Reading a minibinder's interface with NADH-quinone oxidoreductase subunit C

The target, bacterial NADH-quinone oxidoreductase subunit C: MTIALSGRKIAGKLQEQFPGSIVQSDESSLLVKSEHLLAIATFLKTTPGFDFDYLTSVTAVDYRDYFELVYHLISIEHNHSLVLKVRCHDRENPTVPSVVGVWRGADFQEREIYDLMGIKFEGHPNLKRIVLWEGFQGHPLRKEYKGIYK

The starting binder, a 75-residue miniprotein: MREELDEAAERFRELVEEGPSVEVPEQYPLVRALIIALKEDIDEDDEEEQQELLELAVELYRLLAAHTEEYDAQQ

Structure prediction before any mutation:
């Protein structure tokens, strides 16, 4: 059973290392600015005592005013978990940094989000559709999507 | 392989229906892996099977996203 770490406690450490990077924090999660995501991800993975070495999943949610990406992180050694979030407010050309360089398990998950939601991951080595076919028009999981799946 | 996907999808739906849980995003990777493997195995010219897989993939990701949204709201 994984022990969920408090986002507020982790935020305290991150504010020391990355001033101004924290948007919100609570007992269950931590929301950071997207421009700090890659540095924060690297810190969480490599810093002794944190050692978040496993990305369980990344999920995109369309809140209409913005997209939110939710990263579920686990430290296998410490048996603890953290929910890390970023928001993307640009609906026309939504882009966030890729974390493939931090967790290789992000590769197909970022492609899935790109495919279904239309969010680009800057620095992803092979960002292309993985579920939908190449000629498919649009991104069916966006809330404004009105097309037919053909 | 399709039977394995259908079983994993049903377990995933049941897990989502139980309410907000970290188990949902923990179990979705198995579903994703099966969808990707089956997509690679399906004949490109089999439009019906391609469409059925697409509809399942969209359904399951929508469940994942809705669950994530509900979990957020409870924070």
């Amino acid at each position: 059973m994984t022990i969920a770490l408090s986002g507020r406690k982790i935020a305290g450490k991150l504010q020391e290392q990355f001033p101004g990077s924290i948007v919100q924090s609570d007992e269950s999660s931590l929301l950071v600015k997207s421009e700090h995501l890659l540095a924060i991800a690297t810190f969480l993975k490599t810093t002794p005592g944190f050692d978040f070495d496993y990305l369980t999943s990344v999920t995109a949610v369309d809140y209409r005013d913005y997209f939110e990406l939710v990263y579920h992180l686990i430290s296998i050694e410490h048996n603890h978990s953290l929910v890390l979030k970023v928001r993307c407010h640009d609906r026309e050309n939504p882009t966030v940094p890729s974390v493939v360089g931090v967790w290789r398990g992000a590769d197909f998950q970022e492609r899935e989000i790109y495919d279904l939601m239309g969010i680009k991951f800057e620095g992803h080595p092979n960002l292309k559709r993985i579920v939908l076919w190449e000629g498919f028009q649009g991104h069916p999981l966006r809330k404004e999507y009105k097309g037919i799946y053909k | 392989m399709r039977e394995e996907l259908d079983e994993a999808a049903e377990r995933f739906r049941e897990l989502v229906e139980e309410g907000p849980s970290v188990e949902v995003p923990e179990q979705y990777p198995l579903v994703r892996a099966l969808i990707i493997a089956l997509k690679e195995d399906i004949d490109e010219d089999d439009e019906e099977e391609q469409q059925e897989l697409l509809e399942l993939a969209v359904e399951l990701y929508r469940l994942l996203a809705a669950h994530t949204e509900e979990y957020d709201a409870q924070q």

The binder's second and third helices lie across a site built from target strands (T59, V61, V70, H72), a helical patch (F108, E112, L116) and largely hydrophobic loops (I130 to W133, F136, P140, L141). All structures and binding effects here are computed, and none has been measured. Each variant is made from, and compared with, the best design so far, called the incumbent. Substitutions always refer to the binder.

What does A65I, in helix 3, do?

Prediction: It is expected to help, and becomes the incumbent. Alanine only grazes target T59, A60 and V61, whereas isoleucine rests against V61. The larger hydrophobic side chain probably fills space over the strand.

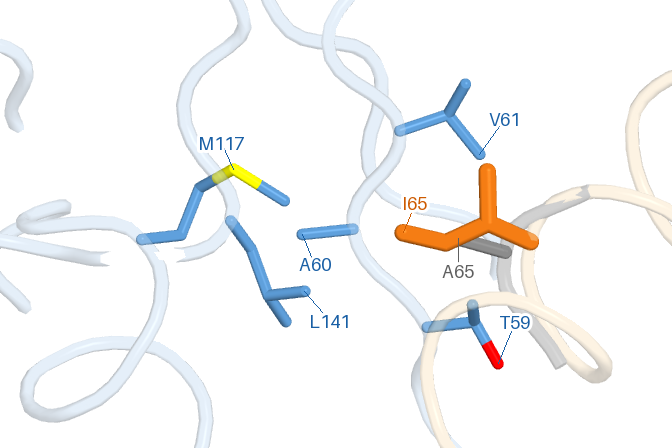
A65I near target T59, A60 and V61, with the old side chain gray, the new one orange and target residues blue. Throughout, dashed lines are the polar contacts of just the one model drawn; the discussion ignores those that don't recur across predictions.

How does E55Y, also in helix 3, fare?

Prediction: It ranks lower and is dropped. The glutamate has no stable contact with the target, and the tyrosine cannot be placed reliably, so contacts leave the loss unexplained.

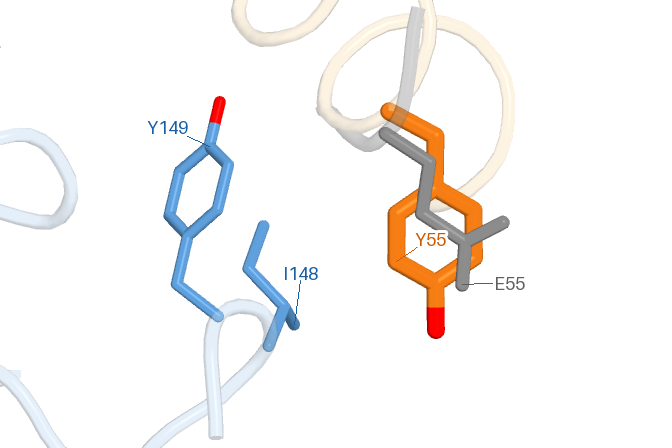
E55Y with target I148 and Y149.

What follows from Q50R+D72I, at opposite ends of helix 3?

Prediction: Predicted affinity increases greatly, and both are kept. Position 50 lies against target W133 before and after. Aspartate 72 forms a hydrogen bond to target Y63 and a salt bridge to K85, but sits near the like-charged E68. Isoleucine instead packs against target V70 and V83, with a backbone hydrogen bond to S28. Replacing repulsion with hydrophobic contact is a plausible benefit, though neither substitution is tested alone.

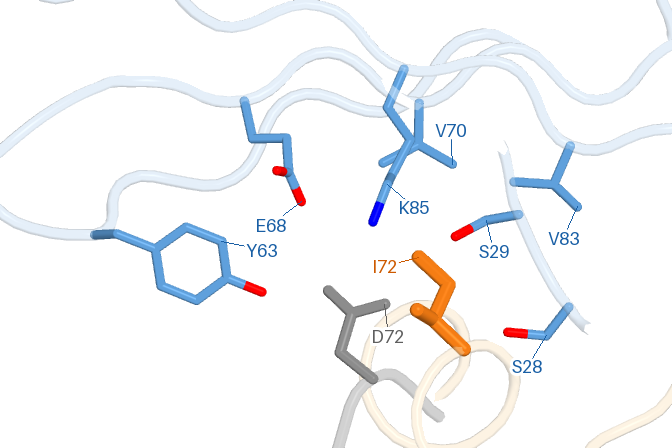
D72I with target Y63, E68, V70, V83 and K85.

What about E26S+K39M+I72H, spanning both helices?

Prediction: The variant is expected to hurt and is set aside. Serine 26 loosens the contact with target T56, and methionine 39 keeps V131 but loses I130. Histidine 72 meets target V70 and K85, giving up V83 and the bond to S28. Any of these losses could contribute.

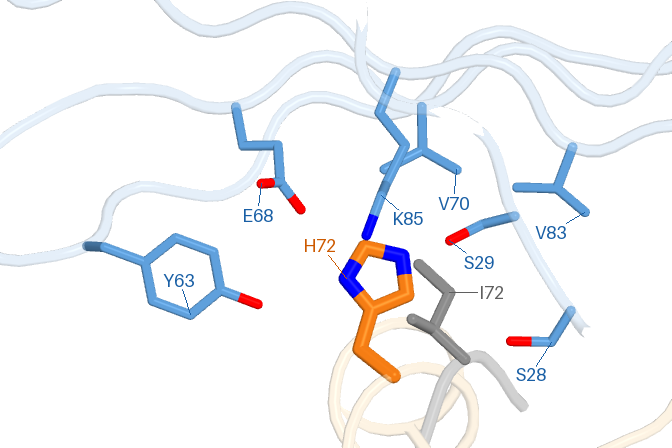
I72H with target S28, V70, V83 and K85.

Does L54M, in helix 3, change the ranking?

Prediction: It ranks higher and is carried forward. Methionine retains leucine's contacts with target L132, W133 and F136, while both it and binder Q51 lose Y149. Its flexibility may suit this hydrophobic loop, but the contacts show no obvious gain.

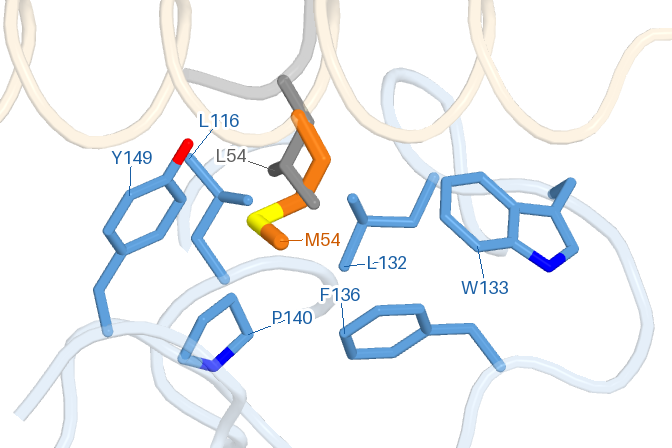
L54M with target L132, W133, F136 and Y149.

What comes of P25F+K39R in helix 2, together with E44P in the following loop?

Prediction: Predicted affinity increases, and all three join the incumbent. Proline 25 merely brushes the target, while phenylalanine lies against S57 and H72. Arginine 39 preserves lysine's packing on target I130 and V131 and adds a hydrogen bond to the L132 backbone. Position 44 makes no lasting contact either way. The new ring and the new bond are both plausible contributors.

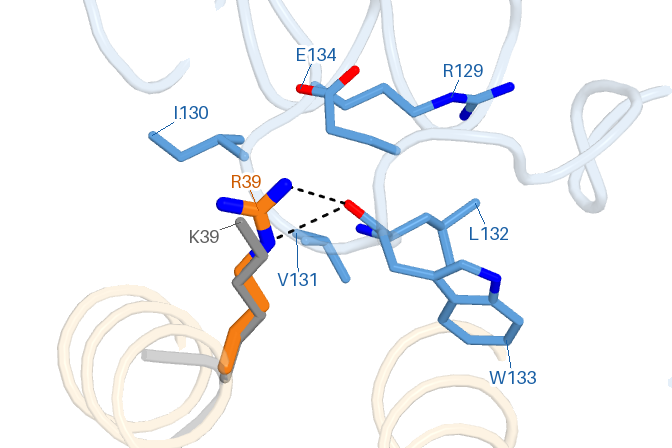
K39R with target I130, V131 and L132.

How does R50K+I65M+E69D, all in helix 3, compare?

Prediction: It ranks lower, so the incumbent stands. Lysine 50 still touches target W133, aspartate 69 keeps the hydrogen bond to Y63, and methionine 65 reaches M117 as well as V61. These largely preserved contacts do not account for the decline.

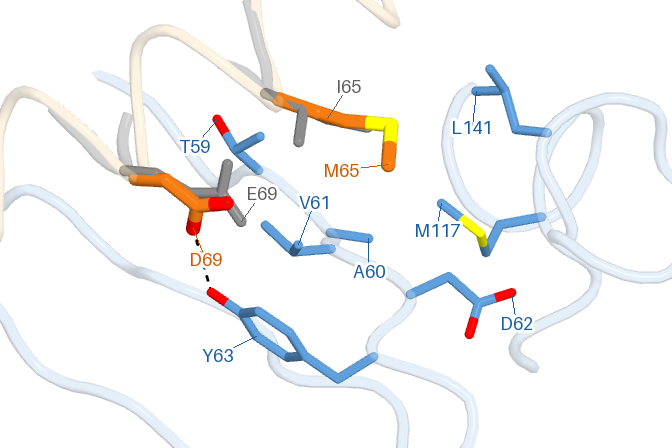
I65M and E69D with target V61, Y63 and M117.

What happens with L53M+M54F+E55G, neighbors in helix 3?

Prediction: Predicted affinity decreases, and none is retained. Phenylalanine 54 keeps target L132 but loses F136. Positions 53 and 55 lose their faint contacts with target V131 and I148. The rigid ring may fit poorly, and glycine may destabilize the helix.

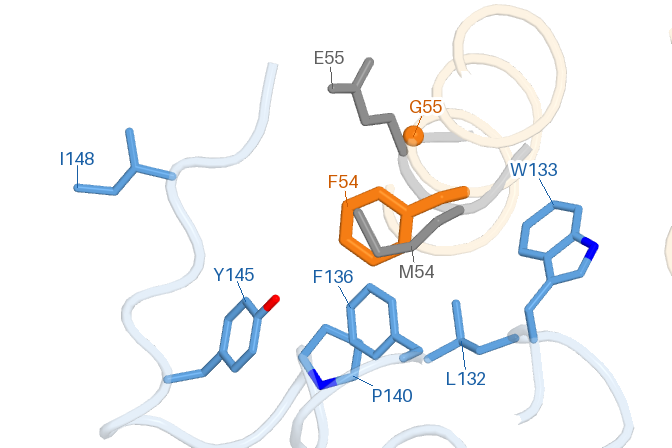
M54F and E55G with target L132, F136 and I148.

What is the effect of P29H+Q51Y, one in each interface helix?

Prediction: The pair is expected to help and is adopted. Proline 29 has no steady partner, whereas histidine forms a hydrogen bond to the backbone of target T56. Tyrosine 51 settles against target W133 and I148, which glutamine only skims. Binder T68 also gains a hydrogen bond to target T59, while binder R62 and E69 lose some packing. The credit cannot be divided here.

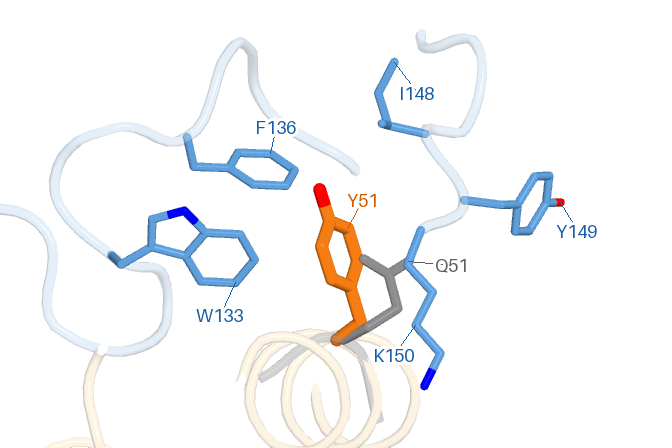
Q51Y with target W133 and I148.

Where does F25Q+R39L+Y61V, across both helices, rank?

Prediction: It ranks far lower and is rejected. Glutamine 25 keeps its neighbors and adds hydrogen bonds to target T56 and H72. Leucine 39, however, loses target I130 and arginine's bonds to the backbone of R129 and L132. Valine 61 touches target E112, L116 and L141 but loses tyrosine's T59 contact and bond to the A60 backbone. Removing these long, hydrogen-bonding side chains probably outweighs any gain.

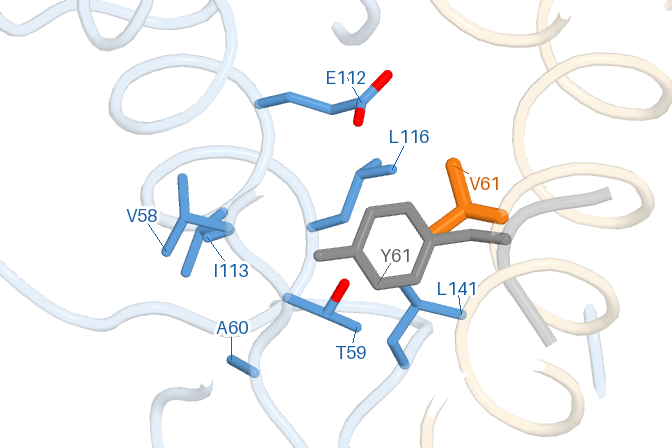
Y61V with target T59, A60, E112, L116 and L141.

What does R39G in helix 2 do alongside E48P+R50Y in helix 3?

Prediction: The combination is expected to hurt badly, leaving the incumbent in place. Glycine 39 loses all of arginine's hold on the target's R129 to L132 stretch. Tyrosine 50 still meets target W133, and position 48 stays off the interface. Besides the lost contacts, glycine and proline may weaken their helices.

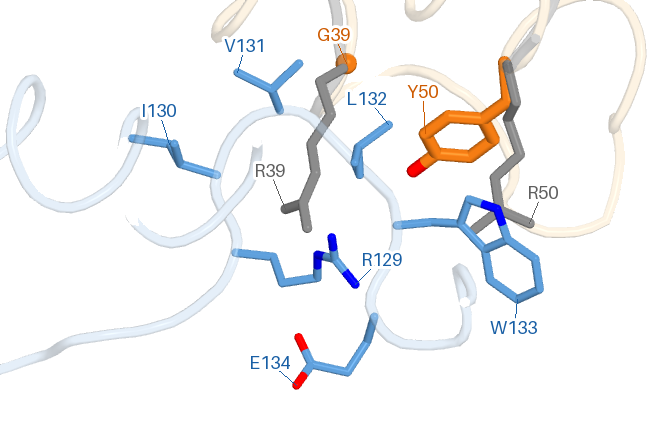
R39G and R50Y with target R129, I130, V131, L132 and W133.

How does R32H+L53V, in helices 2 and 3, turn out?

Prediction: Predicted affinity decreases, and both are discarded. Arginine 32 packs against target Q109 and forms a salt bridge with E112. Histidine touches F108 and offers E112 a hydrogen bond, but being mostly neutral, it probably complements the acid less well. Valine 53 loses a marginal contact with target V131.

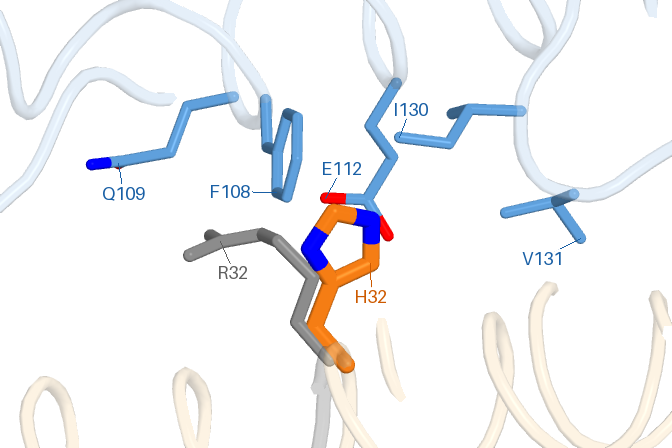
R32H with target F108, Q109 and E112.

What does Y51K, in helix 3, do on its own?

Prediction: The ranking is essentially unchanged, and tyrosine stays. Lysine trades target W133 and I148 for Y149, suggesting that this position does not need an aromatic ring.

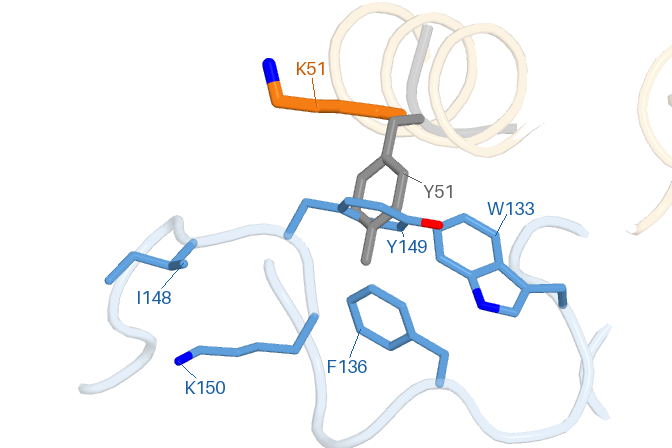
Y51K with target W133, I148 and Y149.

What results from L53I+E69M+Y71R, along helix 3?

Prediction: The variant ranks lower and is not kept. Methionine 69 replaces the hydrogen bond to target Y63 with packing on V61 and Y63. Arginine 71 loses tyrosine's contact with target H72, and isoleucine 53 no longer grazes V131. Binder T68 also loses its bond to target T59. The lost polar and aromatic contacts may together explain the drop.

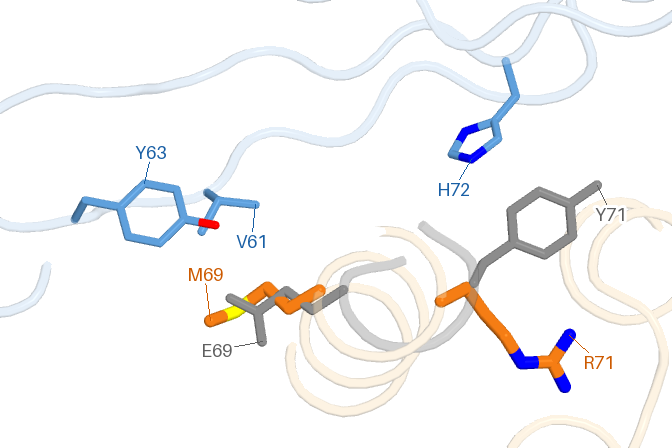
E69M and Y71R with target V61, Y63 and H72.

How does the binder respond to R39F in helix 2 with A57L+T68A in helix 3?

Prediction: Predicted affinity decreases sharply, and the incumbent remains. Phenylalanine 39 keeps only target V131, and its ring cannot donate arginine's hydrogen bonds. Alanine 68 loses the bond to target T59 and the packing on V70. Leucine 57 gains contact with target L116 and V131, apparently too little to compensate.

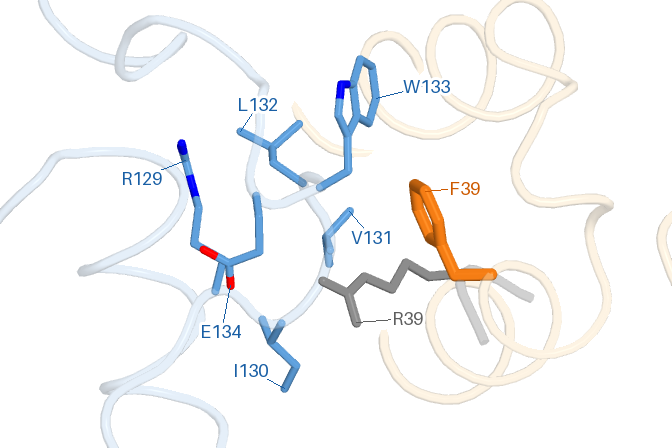
R39F with target R129, I130, V131 and L132.

What about Y51E+E69Q, both in helix 3?

Prediction: The variant ranks about level and is not adopted. Glutamate 51 gives up tyrosine's packing and only brushes target W133 and Y149. Glutamine 69 preserves the hydrogen bond to target Y63, so charge there seems dispensable.

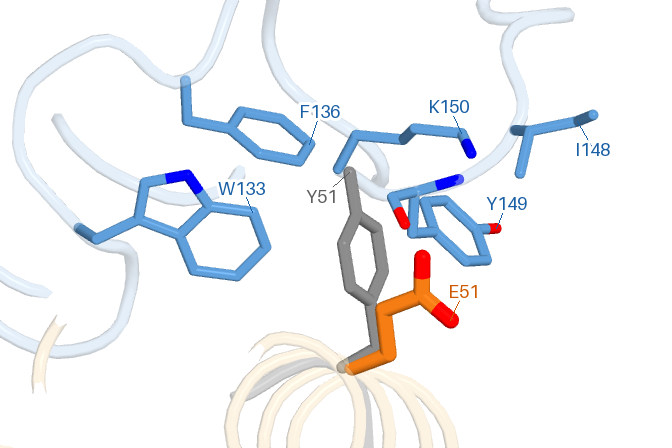
Y51E with target W133, I148 and Y149.

What happens when Y51Q+M54L restores the starting residues at these helix 3 positions?

Prediction: Predicted affinity hardly moves, and the incumbent is retained. Glutamine 51 barely reaches target I148, while leucine 54 adds W133, P140 and I148 to the L132 and F136 contacts. Methionine's earlier advantage may depend on its surroundings. The tolerance at 51 also hints that P29H mattered more than Q51Y.

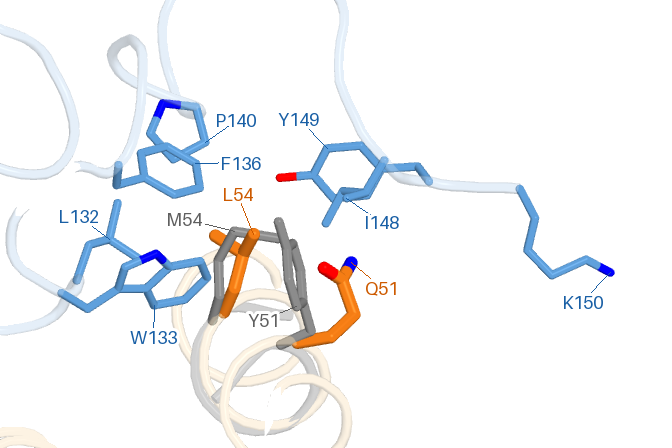
M54L and Y51Q with target L132, W133, F136, P140 and I148.

The best design overall carries P25F+P29H+K39R+E44P+Q50R+Q51Y+L54M+A65I+D72I. It ranks far higher than the start, with a confidently predicted interface.

Its sequence is: MREELDEAAERFRELVEEGPSVEVFEQYHLVRALIIALREDIDPDDEEERYELMELAVELYRLLIAHTEEYIAQQ

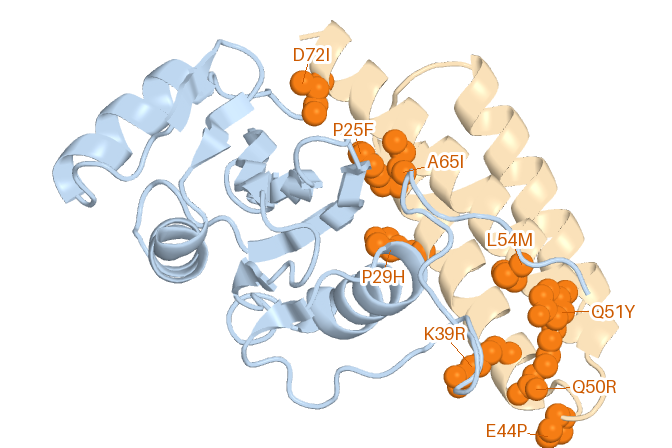
The final complex, with the target pale blue, the binder pale orange and side chains that differ from the start as orange spheres.

The predictions favor a binder that combines hydrophobic packing with well-placed polar anchors. Over the target's strands, they favor isoleucine at binder position 65 against V61 and at 72 against V70 and V83, with F25 and Y71 beside target H72. The target loop around L132 and F136 suits methionine or leucine at 54, with binder R50 against W133.

The apparent anchors are binder R39, H29 and Y61, which bond to the target's backbone, R32, which pairs with target E112, and T68, which bonds to target T59. Their support comes from combined substitutions, so individual contributions remain uncertain. Still, every steep decline involves replacing R39. Position 51 tolerates varied side chains, and 69 appears to accept glutamate or glutamine facing target Y63.

The predictions argue against stripping those anchors, putting an acid at 72 near target E68, placing aromatic rings at 54 or 55, and introducing glycine within the interface helices.